Q: The target is a class I SAM-dependent methyltransferase from Anaerococcus, possibly a single domain of it: MLTNKGFDFWSKEYDKSVEISNNDGSYPFAGYNNILNEIYNDILSKSYSNILDLGFGTGTLTSRLYECGYKVYGQDFSKKMLEVSKEKMPHAKLYLGDFSNGLVDPLLEHKYDAIIATYSLHHLTNKKKIKFLKDLQKLLNNKGCIYIGDIIFSSRKEHDKCMIDAKNEWDKDEIYFVVDEFKDYFPKMKFKKISDCSGIITLNKYI

The starting binder is this nanobody: QVQLQESGGGLVQPGGSLRLSCAASGTISSLKVAGWYRQAPGKERELVASIIRGDNTYYAESVEGRFTISRDNVKNTLYLQMNSLKPEDTAMYYCRDYLTDSWGQGTQVTVSS

The two are predicted to dock like this:
């Protein structure tokens, strides 16, 4: 309980930035709370048990699932985020690791009902995103699902409009999903638009 | 929208048993995915047991083998059967409906001689 100090300035500043952007309905976090709630509710509607969270951060979504009794696994590259999330989820299996190197070996020993990535894949190129998603599909149980809640655009045109409208706030180093550009690789990929610059991609085990 | 009412708490000797009930009133999604929590004085609220879609269940290590969560779909009632009770099980017990994120008012369980 003394570990409430695990919410250091970095995690608090991130949460405040998310709250401001979500309240304004603006890039980069427009629709953030709705995205998390939609994923939470969809997981609860299914017969799931094992949850993998990729880039779990401060555990905002995944700690809600943990508190319901789900078996939680995760990977994040930030030691600070790992410490914060271990305080919230002391029995979860959380590991330090960079997605550019794939998942750490302990996570490869399991199959998952839900694999979650929220706001955590921006640094992967489209080629790496495709490979990573195909690898994640192999880790799903039957009827399992991958949930990607992120800055996501239906088309390149919508992406470019958001970039222009965001002006100096646009992060040129981030590579966001453009759904139309992934459909040839994942024909059964589903997308639910939540805001002008965000939404939820879902993939099941079989394309 | 959902109102939850716990019952079945009380005073019991160590080694005894109690059965908690949680009845839901309201219009929708009553206790289909739900759990029991407890809070002892000076401690944080903790998950004791939950039941998730497909009848998957979870138990805290401190109660596994002693407590059983169940649901009566006809009565829309969640139960917690508590056997082999110990003084450390003394707490206020709450039920929670996960879909509405609703909590009950709680029922006190006291285990003492």
């Amino acid at each position: 309980m003394l570990t409430n100090k695990g919410f250091d300035f970095w995690s608090k500043e991130y949460d405040k930035s998310v709250e401001i952007s979500n309240n304004d309905g603006s890039y980069p976090f427009a629709g953030y709370n709705n995205i998390l709630n939609e994923i939470y509710n969809d997981i609860l509607s299914k017969s799931y048990s094992n949850i993998l969270d990729l880039g779990f951060g401060t555990g905002t979504l995944t700690s809600r699932l943990y508190e319901c009794g789900y078996k939680v696994y995760g990977q994040d590259f930030s030691k600070k985020m790992l410490e914060v999330s271990k305080e919230k989820m002391p029995h979860a299996k959380l590991y330090l690791g960079d997605f550019s190197n794939g998942l750490v070996d302990p996570l490869l020993e399991h199959k998952y009902d839900a694999i979650i990535a929220t706001y955590s894949l921006h640094h992967l190129t489209n080629k790496k995103k495709i490979k990573f998603l195909k690898d994640l599909q192999k880790l799903l149980n039957n009827k399992g699902c991958i949930y990607i809640g992120d800055i996501i655009f239906s088309s390149r045109k919508e992406h470019d409009k958001c970039m222009i409208d965001a002006k100096n706030e646009w992060d040129k180093d981030e590579i966001y999903f453009v759904v139309d550009e992934f459909k040839d690789y994942f024909p059964k990929m589903k997308f639910k638009k939540i805001s002008d610059c965000s939404g939820i991609i879902t993939l099941n085990k079989y394309i | 929208q959902v109102q939850l009412q716990e019952s079945g708490g009380g005073l019991v000797q160590p080694g005894g048993s109690l059965r908690l009930s949680c009845a839901a009133s309201g219009t929708i999604s009553s206790l289909k995915v739900a759990g029991w929590y407890r809070q002892a004085p000076g401690k944080e609220r903790e998950l004791v047991a939950s039941i998730i879609r497909g009848d998957n269940t979870y138990y805290a290590e401190s109660v596994e083998g002693r407590f059983t969560i169940s649901r009566d779909n006809v009565k829309n009632t969640l139960y917690l059967q508590m056997n082999s009770l110990k003084p450390e099980d003394t707490a206020m017990y709450y039920c929670r409906d996960y879909l509405t994120d609703s909590w009950g008012q709680g029922t006190q369980v006291t285990v003492s001689s």

How does it sit?

A: Structures and outcomes here are all predicted, with no binding measurements behind them. Numbering is sequential along each chain, rather than by an antibody scheme.

The binder covers two target helices and the loops following them. Its Val33 in CDR1 and Tyr98 in CDR3 meet the target's Leu44, while Tyr98 and framework Leu47 meet the target's Cys68. Framework Tyr37 and CDR2's Ser50 hydrogen-bond to the target backbone at Glu67 and Cys68, respectively. CDR2 also reaches along the loops.

Q: The binder's Arg53 lies along the target's Ser45, Lys46 and Ser47, and neighboring Gly54 grazes Ser47. Would Arg53Leu/Gly54Leu likely compromise the hold?

A: Yes, that is the prediction, and the mutant cannot be placed reliably. Two greasy side chains may suit this polar stretch poorly, though either could be responsible.

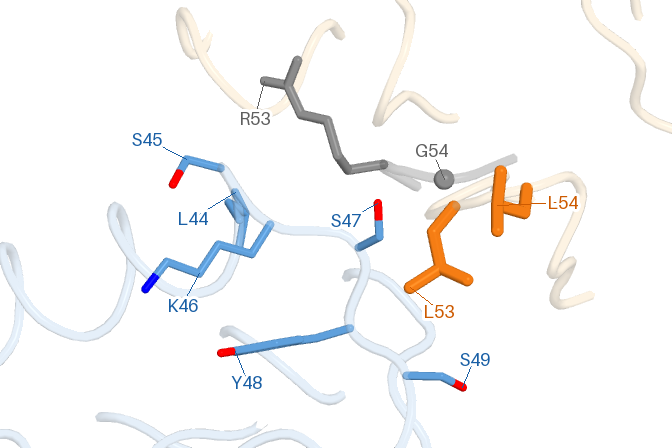
Arg53Leu/Gly54Leu beside target residues Leu44 to Ser49, with old side chains gray, new ones orange and the target's residues blue. These views use one predicted model apiece and draw its polar contacts as dashes; the text follows the consensus of the predictions, so the two can differ.

Q: Lys32 in CDR1 has no steady target contact. Is binding preserved, improved or reduced by Lys32Ala together with Arg53Ile, at that same loop?

A: Reduced, in the prediction, with no dependable pose. Both changes remove a positive charge, but their effects cannot be separated.

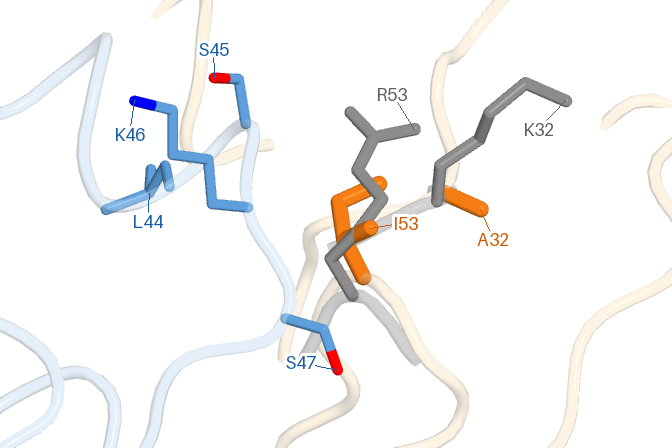
Lys32Ala/Arg53Ile with target residues Leu44 to Ser47.

Q: The binder's Tyr58 rests on the target's Gly69, Tyr98 on Leu44 and Cys68, and Leu99 just brushes Leu44. Does Tyr58His/Tyr98Asp/Leu99Ile bind more tightly than the starting design?

A: No, predicted binding is far weaker and the placement uncertain. One possible cause is aspartate bringing negative charge to a nonpolar patch near the target's Glu67.

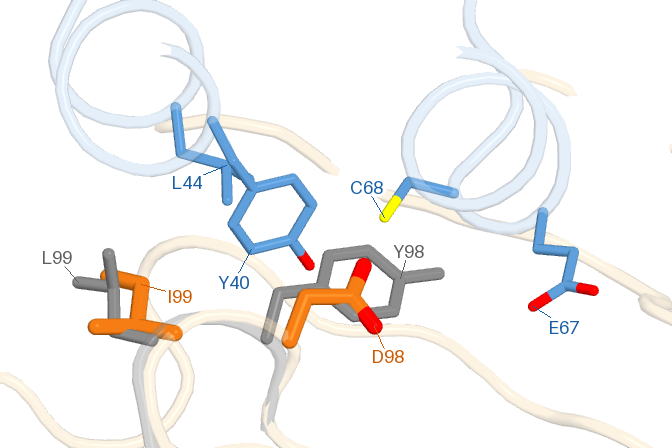
Tyr98Asp and Leu99Ile, overlaid on the earlier pose, with the target's Tyr40, Leu44, Glu67 and Cys68.

Q: The binder's Val33 touches the target's Leu44, and Gly54 skims Ser47. Does Val33Arg/Gly54Glu disrupt the association?

A: Yes, it is predicted to, and no clear pose emerges. A long, charged arginine seems a poor partner for leucine, although the glutamate could also contribute.

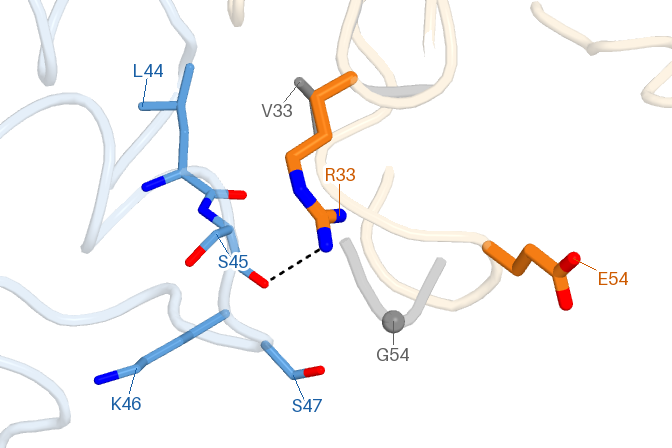
Val33Arg/Gly54Glu near target residues Leu44 to Ser47.

Q: The binder's Ser50 bonds to the target's Cys68 backbone, and Tyr98 spans Leu44 and Cys68. Say what Ser50Met/Tyr98Met does to the interaction.

A: It greatly loosens the modelled interaction, leaving the pose unresolved. Methionine lacks serine's hydroxyl and needs more room, which may matter so close to the target backbone. The lost aromatic ring may matter too.

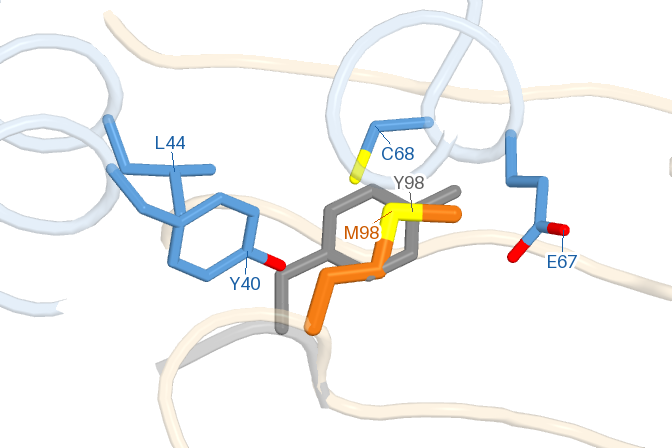
Tyr98Met, overlaid on the earlier pose, with the target's Tyr40, Leu44, Glu67 and Cys68.

Q: In CDR2, Ile52 leans on the target's Tyr70, while CDR3's Leu99 only brushes Leu44. Does Ile52Thr/Leu99Gln give the target a stronger partner?

A: Yes, a much stronger one is predicted, and it becomes the best design so far. Thr52 fits against the target's Cys68, Gly69 and Tyr70, and Gln99 settles onto Leu44. The binder's Val33 also reaches Cys68, Leu47 meets Glu67, and Ser50 adds a bond to Glu67's backbone. Tyr37 loses its bond there, and Tyr58 leaves Gly69. The smaller threonine may let the binder seat more closely, but neither change is tested alone.

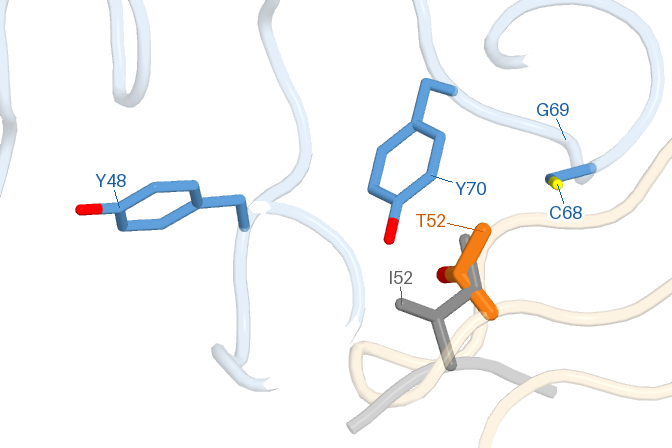
Ile52Thr with the target's Tyr48, Cys68, Gly69 and Tyr70.

Q: The binder's Val33 now touches the target's Leu44 and Cys68, and Tyr98 touches Cys68. Would Val33Ala/Tyr98Phe compromise the hold?

A: Yes, it is expected to weaken. Ala33 keeps Leu44 but loses Cys68, while Phe98 touches both. The binder's Asn56 and Tyr58 pick up the target's Gly69 and Glu67, respectively. Alanine may leave the nonpolar patch underfilled.

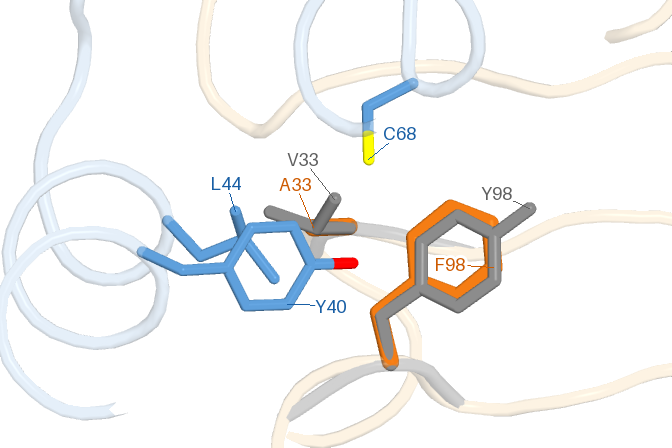
Val33Ala/Tyr98Phe, with the previous binder overlaid on the new pose, beside the target's Tyr40, Leu44 and Cys68.

Q: The binder's Gly54 grazes the target's Ser47 and Tyr48, and Tyr98 rests on Cys68. Is binding preserved, improved or reduced following Gly54Ala/Tyr98Arg?

A: Improved, by prediction, so both changes carry forward. Ala54 rests against the target's Ser47, and Arg98 keeps Cys68 while hydrogen-bonding to Glu67's backbone. The binder's Tyr58 gains Glu67, though Ser50 loses its bond to Cys68. The added methyl may fill a small gap, and arginine's long stem may stand in for the ring.

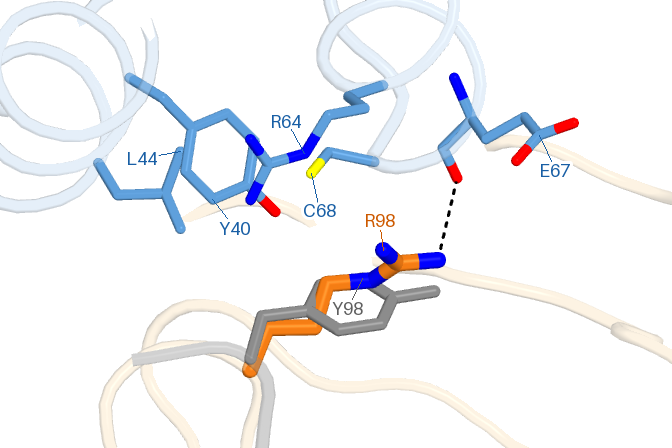
Tyr98Arg with the target's Tyr40, Leu44, Arg64, Glu67 and Cys68.

Q: With the binder's Ala54 on the target's Ser47, and Tyr58 on Tyr66 and Glu67, does Ala54Gly/Tyr58Arg bind more tightly than the best design so far?

A: No, predicted binding is far weaker. Gly54 only skims the loop. Yet Arg58 touches the target's Tyr66 and bonds to the backbones of Tyr66 and Tyr70, and the binder's Ser50 regains its Cys68 bond. These contacts do not explain so large a drop.

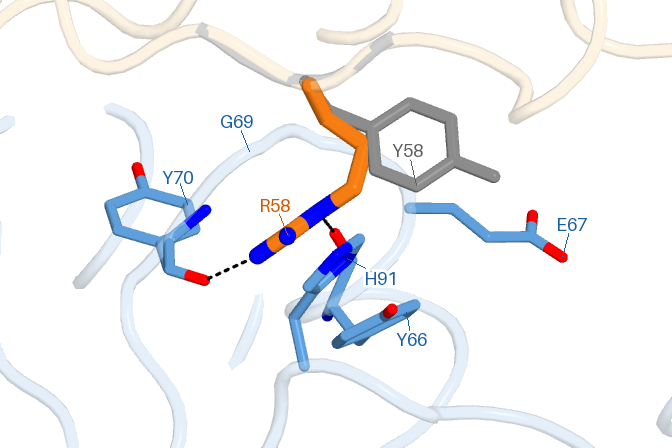
Tyr58Arg, with the previous binder overlaid on the new pose, beside the target's Tyr66, Glu67, Gly69, Tyr70 and His91.

Q: Ile28 in CDR1 has no steady contact, Tyr58 lies on the target's Tyr66 and Glu67, and Arg98 engages Glu67 and Cys68. Does Ile28Ser/Tyr58Arg/Arg98Tyr disrupt the association?

A: No, modelled association is promoted, making this the best design so far. Ser28 has no steady contact either, Arg58 makes the same backbone bonds as in the previous mutant, and Tyr98 covers the target's Cys68. The binder's Tyr37 now touches and hydrogen-bonds to Glu67, and Ser50 recovers its Cys68 bond, while Arg53 loses one to Ser45's backbone. Arginine suits backbone carbonyls, but its value at 58 apparently depends on what accompanies it, here Ser28, Ala54 and Tyr98.

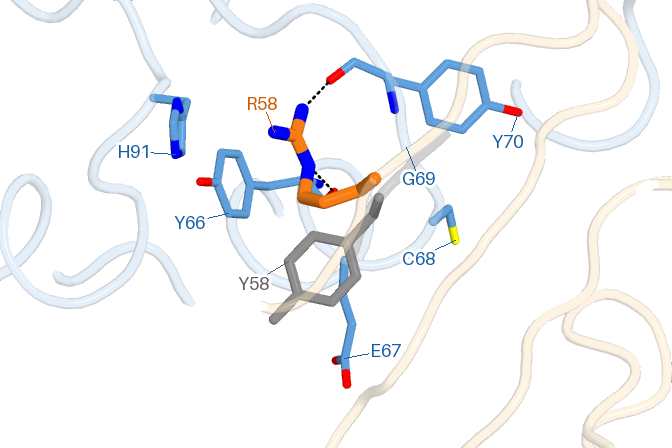
Tyr58Arg with target residues Tyr66 to Tyr70 and His91.

Q: The binder's Arg53 bonds to the target's Leu44 backbone and lies along Ser45 to Ser47, while Tyr98 covers Cys68. Say what Arg53Ile/Tyr98Phe does.

A: Nothing notable; the predicted interaction holds, and the best design so far stays. Ile53 keeps the loop contacts without the bond, and Phe98 keeps Cys68. The binder's Gln99 now bonds to Leu44's backbone, perhaps compensating, while Thr52 loses Cys68. Neither arginine's charge nor tyrosine's hydroxyl appears essential here.

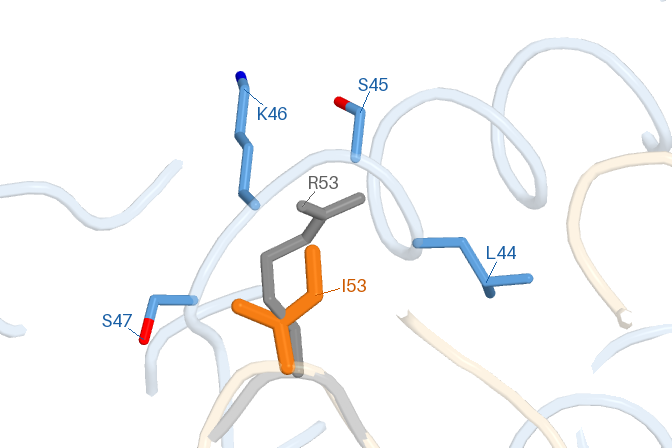
Arg53Ile with target residues Leu44 to Ser47.

Q: The binder's Arg53 follows the target's Leu44 to Ser47, and Arg58 bonds to the Tyr66 and Tyr70 backbones. Does Arg53Leu/Arg58Ser make a stronger partner?

A: No, a weaker one is predicted. Leu53 touches only the target's Lys46 and Ser47, Ser58 hardly reaches Gly69, and Thr52 loses Cys68. The binder's Ala54 gains Ser47, Asn56 bonds to Tyr48's backbone, and Arg96 forms a salt bridge with Glu67. These gains apparently cannot replace the two arginines' backbone bonds.

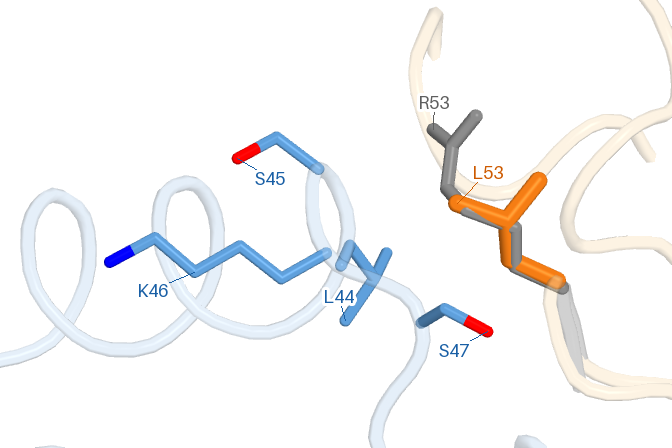
Arg53Leu with target residues Leu44 to Ser47.

Q: The binder's Ala54 lightly touches the target's Ser47, Tyr48 and Ser49, and Thr57 grazes Gly69. Would Ala54Leu/Thr57Asn compromise the hold?

A: Yes, severely in the prediction, with no trustworthy pose. Both mutants with leucine at 54 fare badly, suggesting little room there, though each carries another change.

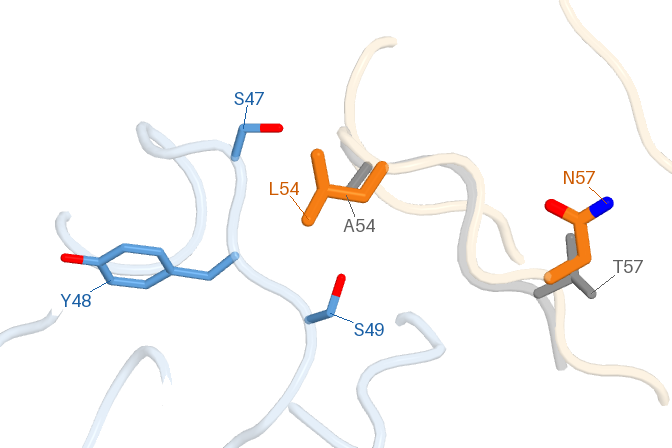
Ala54Leu/Thr57Asn, overlaid on the earlier pose, with the target's Ser47, Tyr48 and Ser49.

Q: The binder's Arg58 holds the target backbone at Tyr66 and Tyr70, and Tyr98 covers Cys68. Is binding preserved, improved or reduced by Arg58Trp/Tyr98Lys?

A: Reduced, as modelled. Trp58 lies on the target's Tyr66 and Glu67 without those bonds, and Lys98 only skims Tyr40, Leu44, Glu67 and Cys68. The binder's Tyr37 loses Glu67, and Ser50 its Cys68 bond. Since arginine is tolerated at 98, the lost bonds and looser fit are likelier causes than positive charge.

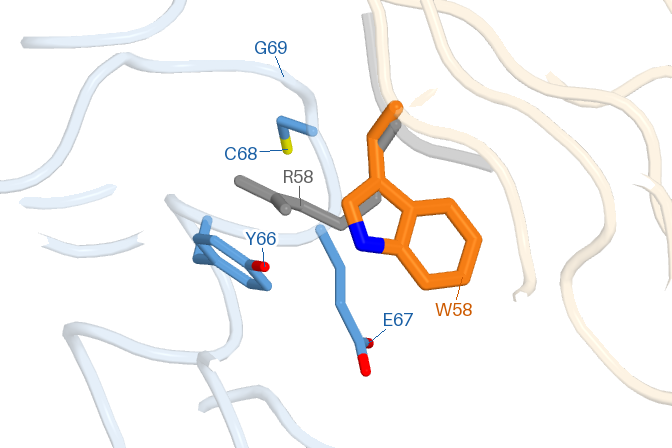
Arg58Trp, with the previous binder overlaid on the new pose, beside target residues Tyr66 to Gly69.

Q: The binder's Ser50 bonds to the target's Glu67 and Cys68 backbones, and Arg53 runs from Leu44 to Ser47. Does Ser50Arg/Arg53Asn bind more tightly than the best design so far?

A: No, predicted binding is far weaker, and the pose is uncertain. Like methionine, arginine may be too large for position 50, while asparagine may cover too little of the loop.

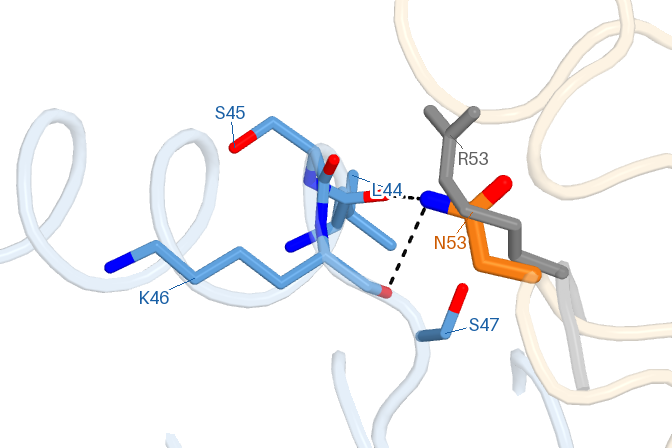
Arg53Asn with target residues Leu44 to Ser47.

Q: Which design is best overall?

A: The one carrying Ile28Ser/Ile52Thr/Gly54Ala/Tyr58Arg/Leu99Gln, with Tyr98 restored. It is predicted to bind far better than the start, and its interface is modelled with confidence.

Its sequence is: QVQLQESGGGLVQPGGSLRLSCAASGTSSSLKVAGWYRQAPGKERELVASITRADNTRYAESVEGRFTISRDNVKNTLYLQMNSLKPEDTAMYYCRDYQTDSWGQGTQVTVSS

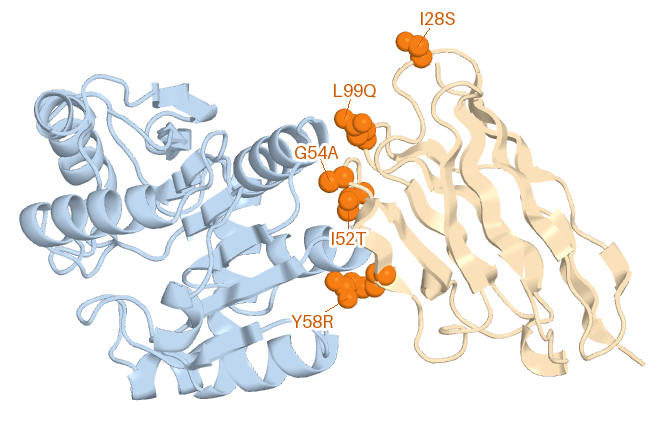
The final complex, with the target pale blue, the binder pale orange and side chains that differ from the start as orange spheres.

Q: What does this target want from a binder?

A: The predictions favor close cover of the target's Leu44 and Cys68, surrounded by hydrogen bonds, mostly to its backbone. The binder's Val33, Gln99 and a ring at 98 supply the cover, though arginine can also serve at 98. Small, hydroxyl-bearing Ser50 and Thr52 fit around the target's Cys68, while framework Tyr37 and Leu47 meet Glu67. In the right company, Arg58 reaches the target's Tyr66 and Tyr70 backbones. Along the other loop, the binder's Asn56 bonds to the target's Ser49, position 54 is best kept small, and 53 suits arginine or, in one setting, isoleucine.

The predictions disfavor bulk at binder positions 50 and 54, alanine or arginine at 33, serine or tryptophan at 58, and aspartate, methionine or lysine at 98. Every mutant combines changes, so these preferences remain inferences.